Design review of a minibinder against a SnoaL-like domain-containing protein from Rhizorhabdus

The binder covered a patch of leucine, methionine, valine and isoleucine side chains on the target, a SnoaL-like domain-containing protein from Rhizorhabdus. Loops and charged residues bordered this nonpolar surface. All structures and outcomes here were computed, and none was measured.

Target sequence: MSDPHNLKLVERVIGAWKTRDSQVFFELFHHDVVYDDVPLGKVMKGHDQFREFYETSIVAFPDIAMTLVAATADAKAGGAEWTLSGTFTGETELLGKPTGKRFEIRGASFLRFEDGKISYLADYWDMVALSTQLGIGG

Starting binder, 67 residues: SEEEVLESFHSMNGDELRAAYAKYSVENDRLAASGRDPERHGAVKRFLIQLDFLIRVHAQAARQAAQ

Predicted starting complex, target first:
Amino acid sequence: MSDPHNLKLVERVIGAWKTRDSQVFFELFHHDVVYDDVPLGKVMKGHDQFREFYETSIVAFPDIAMTLVAATADAKAGGAEWTLSGTFTGETELLGKPTGKRFEIRGASFLRFEDGKISYLADYWDMVALSTQLGIGG
Amino acid sequence: SEEEVLESFHSMNGDELRAAYAKYSVENDRLAASGRDPERHGAVKRFLIQLDFLIRVHAQAARQAAQ
């Protein structure tokens, strides 16, 4: 059975990426949120670790945006299909020197909800597509 | 230089990347235990971060080619 509140949480968290404001995420995230970037093998626990991850993403891609393609949610779990885009203009430890190239990749998220907030979010996306579009990696 | 080392990773194949990761992992452990060279320790950590990313990219590419 669809859950309108949780569906709105999915819509808002996807839309938060372009805001350049980590506080928007923290209004949606449980204080004990686990954010799992599965392709990178990185797990962020709590608001502070997610803030650091998000801020690094903005450094690399100041125009980062995530666009919702489809979403669903019930009382316990949710899912989203989305596209992520940005232009690689800032140096980070993960990606190295910027190439100035734009990317646009598809991905999906699985979410869990607790106390009216997102308690778990796992992202699934294509690392080869990203590295190829950005001109990094062999 | 650190920059030259990082650039060299982008020309490596999967086996070379894994070998580099193993080498720098040993150095990282030694630097962490000694505490004597924080500047080199920082550089080696950055090498491992990029190597991990590239290893994951190469592993995905290899799985896709096998299908």

The binder's third helix made most of the starting contacts. Its Phe53 lay against target Leu40, Leu94, Leu95, Met127 and Ile136, with Arg56, Val57 and Gln60 following along the helix and Arg46 and Ile49 resting on target Glu93. From the first helix, Glu3 paired with target Lys97 and His10 reached target Ile136 and Gly137. Each step mutated the running best and was compared with it. Below, Leu40 and all residues numbered above 67 are the target's, and the rest are the binder's.

Step 1. His10Phe with Gln60Arg made the modelled interaction much weaker. His10 had hydrogen-bonded to the target's Gly137 backbone, and Gln60 to Asp126 and the Met127 backbone. Phenylalanine's ring cannot make such a bond, and arginine may be too long to replace glutamine here. The variant could not be placed reliably, so these explanations were inferences, and the starting design stayed.

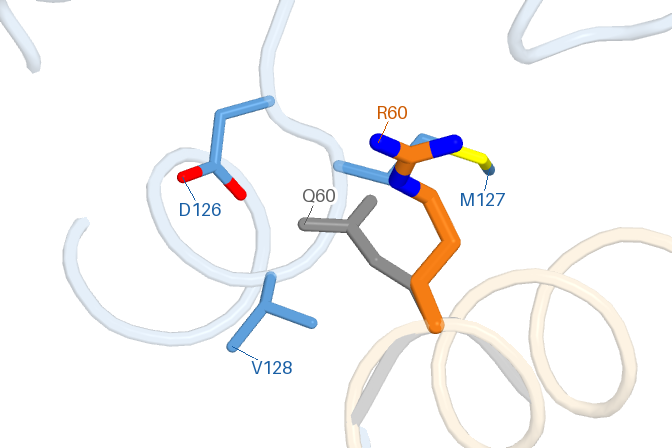
Gln60Arg overlaid on the earlier pose near target Asp126, Met127 and Val128, with the old side chain gray, the new one orange and target residues blue. These views use one predicted model apiece and draw its polar contacts as dashes; the text follows the consensus of the predictions, so the two can differ.

Step 2. Gln50Arg with Phe53Trp came out about level in the prediction. Trp53 kept phenylalanine's nonpolar partners, reached target Leu130 and hydrogen-bonded to Ser131, as its larger ring and ring NH allow. Arg50 only grazed the target loop from Glu93 to Gly96, as glutamine had. The added contacts brought no clear gain, and neither mutation was kept.

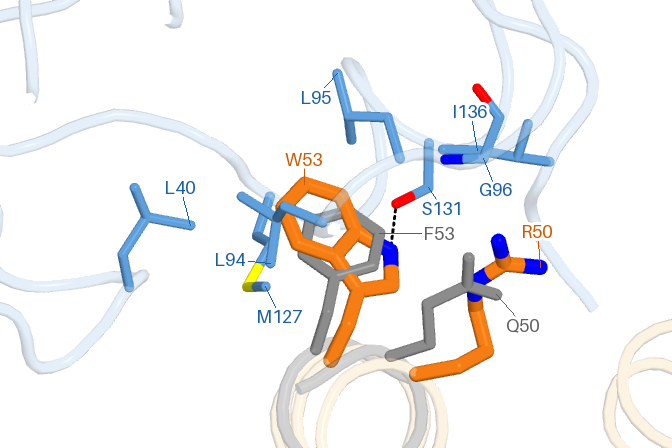
Phe53Trp and Gln50Arg among target Leu40, Leu94, Leu95, Met127, Ser131 and Ile136.

Step 3. With Gln50Arg and Gln64Arg, the modelled interaction got stronger. Both glutamines had only brushed the target. Arg50 now hydrogen-bonded to the backbone of Glu93 and Leu94, while Arg64 formed a salt bridge with Asp126 and leaned on Val128. Gln60 traded its bond to Asp126 for one to the Val128 backbone. Arginine's reach and charge plausibly suited these acidic borders, and the pair entered the running best.

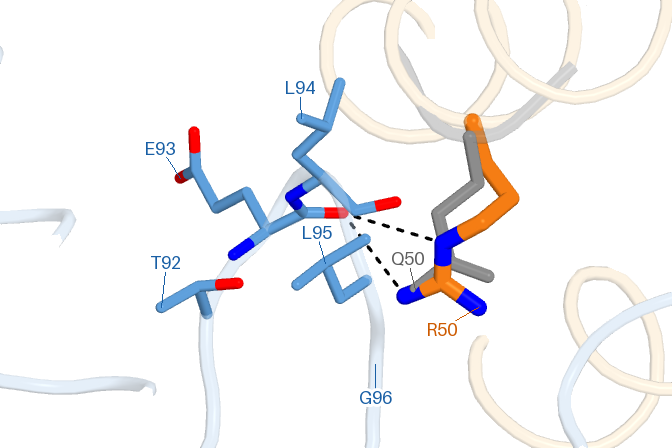
Gln50Arg beside the target loop from Thr92 to Gly96.

Step 4. Ile49Val with Arg50Met fell far behind in the prediction, with no dependable binding position. Ile49 had rested on target Glu93 and Leu94, and Arg50 had bonded to their backbone. Valine is shorter and methionine's side chain donates no hydrogen bonds, so both may have loosened the hold on this loop.

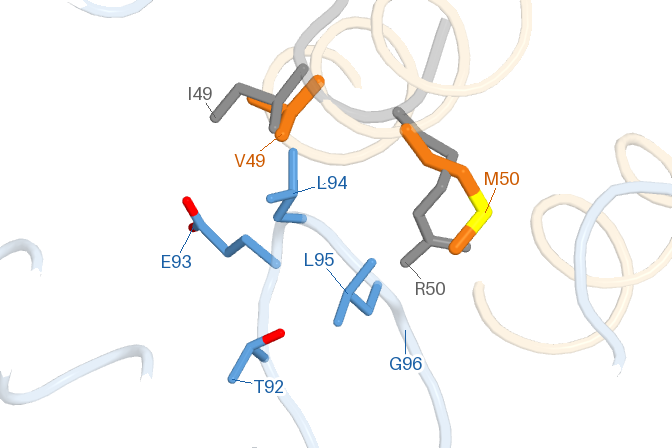
Arg50Met and Ile49Val near target Glu93, Leu94 and Leu95.

Step 5. His10Asp, Asp52Tyr, Phe53Met and Arg56Pro together scored far below the running best, and the model could not settle on a complex. Asp52 had hardly met target Leu40, but Phe53 had filled the nonpolar patch, Arg56 had bonded to the Leu40 backbone and His10 to that of Ile136. Proline disrupts helices and methionine lacks a broad ring, though no single cause could be picked out.

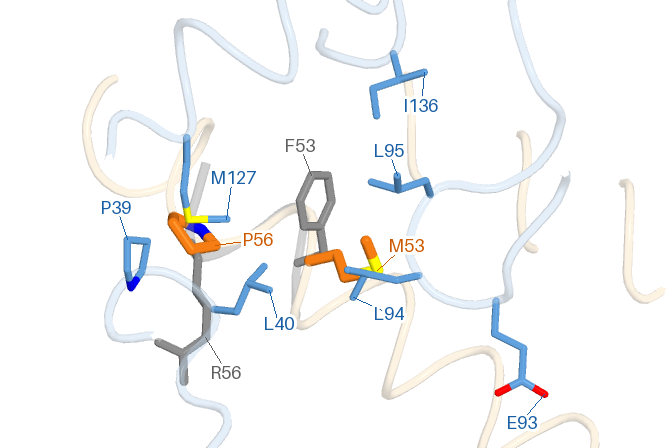
Phe53Met and Arg56Pro overlaid on the earlier pose, with target Leu40, Leu94, Leu95, Met127 and Ile136.

Step 6. Lys45Arg and the reversion Arg64Gln came out ahead in the prediction. Lys45 had made no lasting contact, whereas Arg45 formed a salt bridge with target Glu93. Gln64 gave up the bridge to Asp126, but Gln60 recovered its hydrogen bond there. The new charge pair may have outweighed the lost one, and both mutations were carried forward.

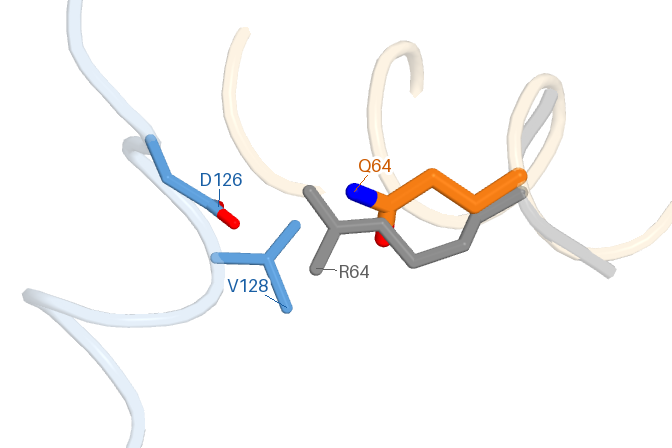
Arg64Gln beside target Asp126 and Val128.

Step 7. Val5Ile, His10Gln, Asp29Glu and Arg45Lys weakened the modelled interaction. Positions 5 and 29 stayed clear of the target, and Gln10 bonded to the Gly137 backbone where histidine had bonded to Ile136. Lys45 lost the salt bridge with Glu93 despite keeping the charge. That fitted a preference for arginine's broader charged group, without isolating it.

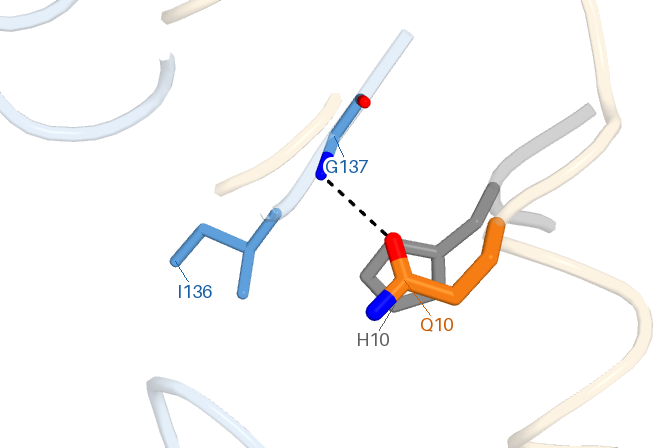
His10Gln beside target Ile136 and Gly137.

Step 8. Val5Ile with Phe53Trp scored far below the running best in the model. Ile5, like valine, made no steady contact. Trp53 held the nonpolar patch and bonded to target Ser131, but Arg50 lost its bonds to the Glu93 and Leu94 backbone. The larger ring may have shifted the helix against that loop, although the contacts did not fully explain so large a drop.

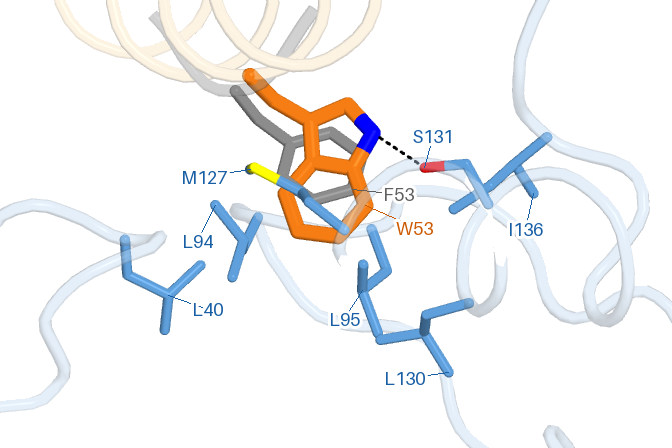
Phe53Trp among target Leu40, Leu94, Leu95, Met127, Leu130, Ser131 and Ile136.

Step 9. Arg50Ala, Phe53Met, Gln60Arg and Ala61Gly left the modelled interaction far weaker, with no trustworthy pose. They removed the side chain that bonded to the target's Glu93 loop, the central aromatic ring and the glutamine that bonded to Asp126 and Met127. Ala61 had only skimmed Val128, but glycine tends to destabilize a helix. Any of these could have contributed.

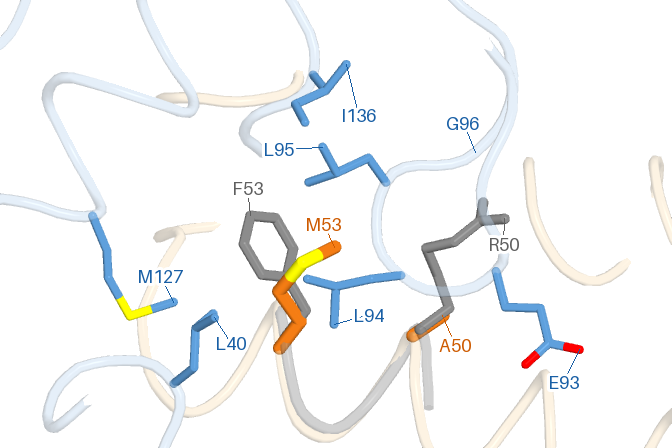
Phe53Met and Arg50Ala overlaid on the earlier pose, with target Leu40, Glu93, Leu94, Leu95, Met127 and Ile136.

Step 10. Phe53Trp with Gln64Arg came out behind in the prediction. Trp53 added contacts with target Leu130 and Ser131, and Arg64 restored the salt bridge with Asp126. However, Arg50 again let go of the Glu93 and Leu94 backbone, and Gln60 lost its bond to Asp126. Losses at unmutated positions apparently outweighed the gains, so Phe53 and Gln64 stayed.

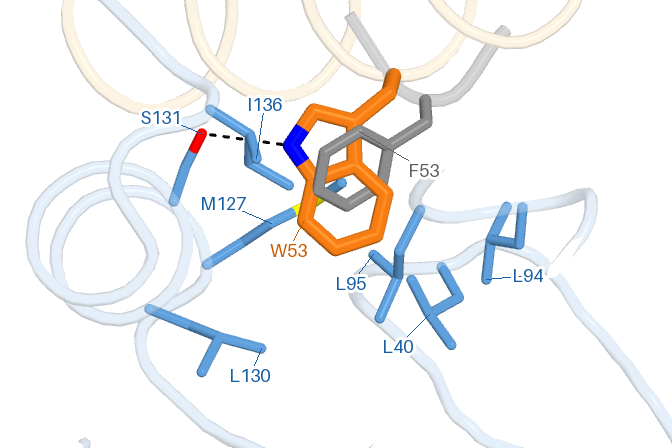
Phe53Trp with target Leu130, Ser131 and the surrounding nonpolar residues.

Step 11. His10Lys with Phe53Trp left the modelled interaction essentially unchanged. Lys10 bonded to the target's Gly135 backbone and lay against Ile136, and Trp53 again reached Leu130 and Ser131. Arg46 moved from Glu93 to a salt bridge with Glu91, while Ile49 lost Leu94 and Arg50 lost its bond to Glu93. Gains and losses seemed to cancel, and the running best stood.

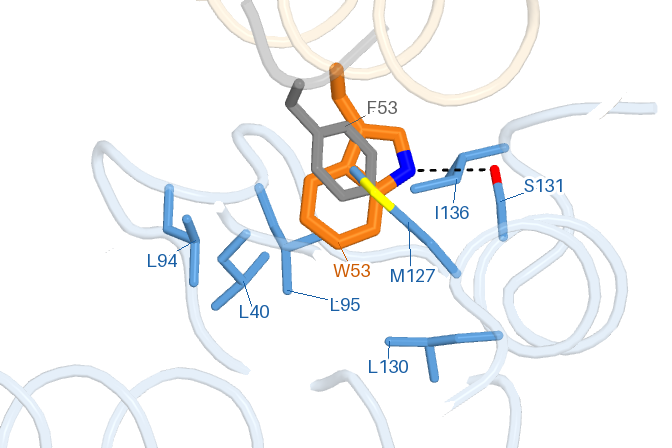
Phe53Trp facing target Leu94, Leu95, Met127, Leu130, Ser131 and Ile136.

Step 12. For His10Ser, Arg46Asn, Arg50Ile and Ala61Phe, the prediction was far behind the running best and gave no reliable placement. Shorter, uncharged side chains replaced both arginines at the target's Glu93 loop, and serine may not have reached the Ile136 backbone as histidine had. Phenylalanine also added bulk near Val128. Their separate effects remained unknown.

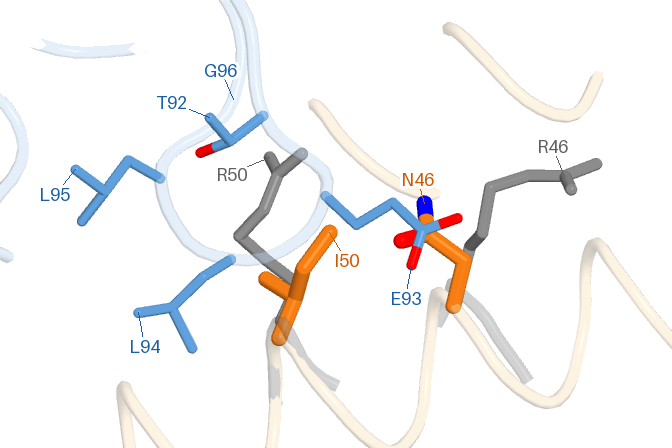
Arg50Ile and Arg46Asn overlaid on the earlier pose, beside target Thr92 to Gly96.

Step 13. His10Lys, Tyr21Phe, Phe53Trp and Gln64Arg scored above the running best in the model, and all were kept. Lys10 bonded to the target's Gly135 backbone and lay along Ile136 and Gly137. Trp53 added Leu130 and the Ser131 hydrogen bond, and Arg64 paired with Asp126. Arg50 left the Glu93 and Leu94 backbone but found that of Leu95 and touched Ile136, while Leu54 met Gly137.

This rearrangement may have accommodated tryptophan better than before. Position 21, in the second helix, made no steady target contact with either side chain, so any effect there was probably indirect. The gain belonged to the combination.

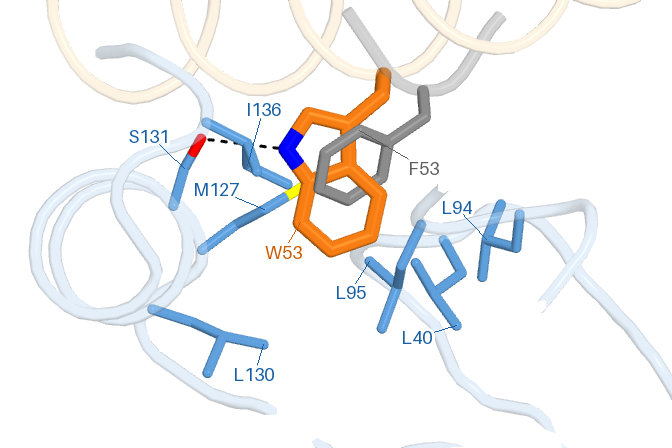
Phe53Trp surrounded by target Leu40, Leu94, Leu95, Met127, Leu130, Ser131 and Ile136.

Step 14. Leu54Asp with Arg64Val made the modelled interaction much weaker. Asp54 lost leucine's contact with target Gly137, and Val64 could not pair with Asp126. Lys10 also lost its hold on Gly135 and Ile136, and Arg50 came off Ile136. A negative charge may have been unwelcome beside the target's C-terminal loop, but the lost salt bridge could also have mattered.

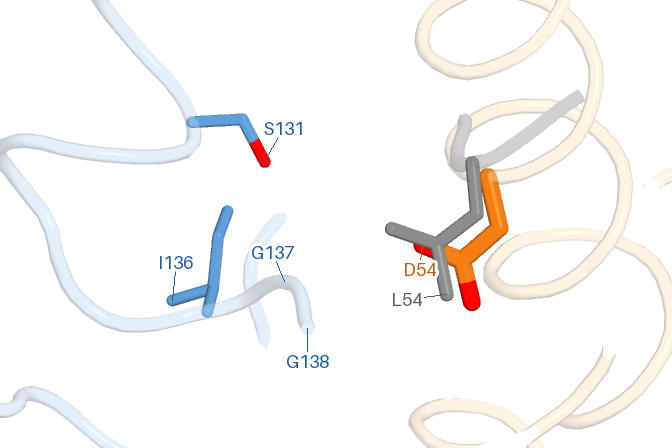
Leu54Asp near target Ser131, Ile136, Gly137 and Gly138.

Step 15. Glu3Gln with Trp53Arg came out far behind in the prediction, and the binder's position became uncertain. Glutamine lacked the charge that had paired with target Lys97. Arginine put a charge where tryptophan had sat among leucines, Met127 and Ile136. Burying a charge there would probably be costly, though it was not tested alone.

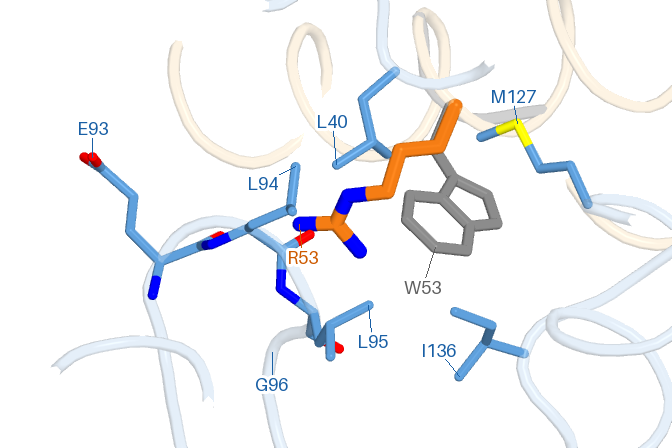
Trp53Arg overlaid on the earlier pose, among target Leu40, Leu94, Leu95, Met127 and Ile136.

Step 16. Arg45Leu with Arg50Pro scored far below the running best, without a credible modelled complex. Leucine could not keep the salt bridge with target Glu93. Proline could not reproduce Arg50's bond to the Leu95 backbone, and it may have bent the helix that carried most of the interface.

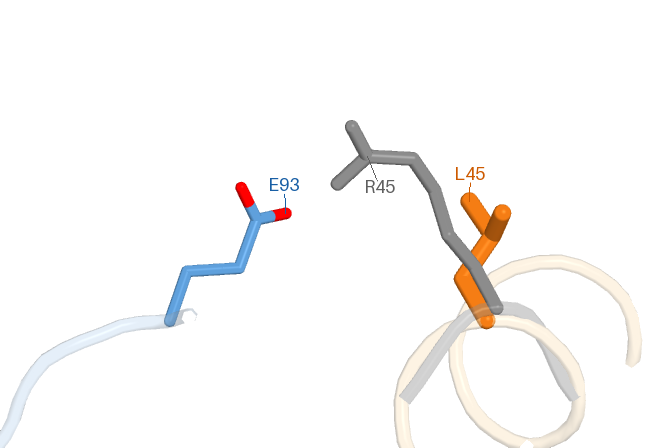
Arg45Leu overlaid on the earlier pose, beside target Glu93.

Step 17. The modelled interaction got far weaker with Lys10Met, Arg45Tyr, Val57Tyr and Gln60Trp, and no pose was dependable. Val57 had fitted against target Met127, Val128 and Ser131, and Gln60 had bonded to the backbone of Trp125, Met127 and Val128. Large rings may have crowded that close approach. The charged groups that had engaged Gly135 and Glu93 were also gone.

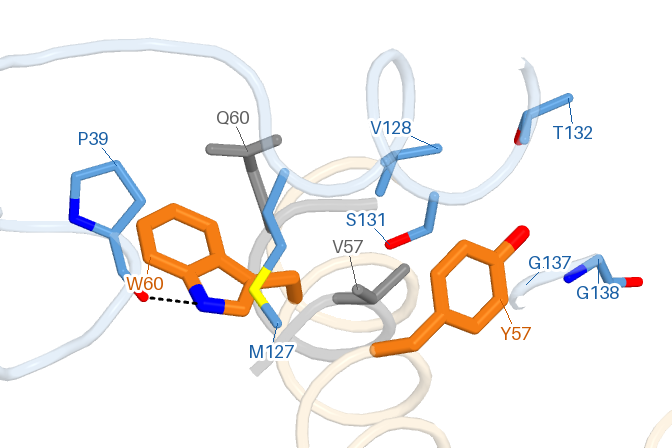
Gln60Trp and Val57Tyr near target Met127, Val128, Ser131 and Thr132.

Step 18. Trp53Tyr with Val57Ala fell far behind in the prediction and could not be positioned with confidence. Tyrosine kept an aromatic ring but may have placed its hydroxyl among the target's nonpolar side chains. Alanine offered less surface than valine to Met127 and Val128. Together they may have left the center poorly filled.

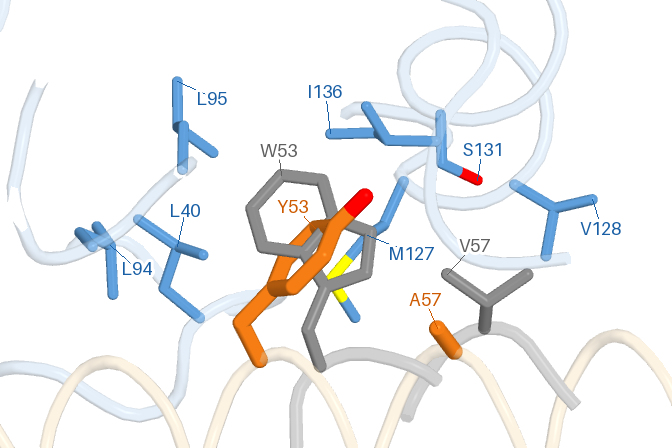
Trp53Tyr and Val57Ala with target Leu40, Leu94, Leu95, Met127, Val128, Ser131 and Ile136.

The best design overall came from step 13. It carried His10Lys, Tyr21Phe, Lys45Arg, Gln50Arg, Phe53Trp and Gln64Arg, and it scored far above the starting design, with a confidently predicted interface.

Final binder: SEEEVLESFKSMNGDELRAAFAKYSVENDRLAASGRDPERHGAVRRFLIRLDWLIRVHAQAARRAAQ

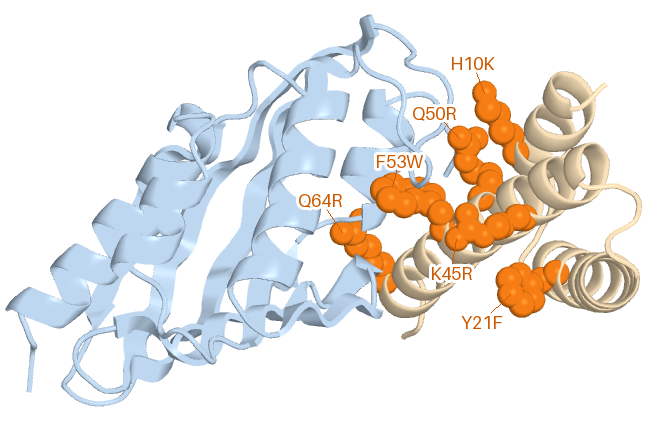
The final complex, with the target pale blue, the binder pale orange and side chains that differ from the start shown as orange spheres.

The predictions favored a large, mostly nonpolar aromatic side chain at binder position 53, facing target Leu40, Leu94, Leu95, Met127 and Ile136. Phenylalanine served, and tryptophan added Leu130 and Ser131 but came out ahead only alongside Lys10, Phe21 and Arg64. Around it, the best design kept aliphatic Ile49, Leu54 and Val57, with Arg56 and Gln60 bonding to the target's backbone.

At the borders, the predictions favored long polar side chains: Arg45 for target Glu93, Arg50 for the backbone of the same loop, Lys10 for Gly135 and Glu3 for Lys97. Arg64 paired with Asp126, although its value depended on the other mutations.

The changes to avoid, judged only from combined mutations, were proline in the third helix, methionine, tyrosine or arginine at 53, aspartate at 54, a much larger or smaller residue at 57, arginine or tryptophan at 60, and nonpolar replacements for Arg45 or Arg50.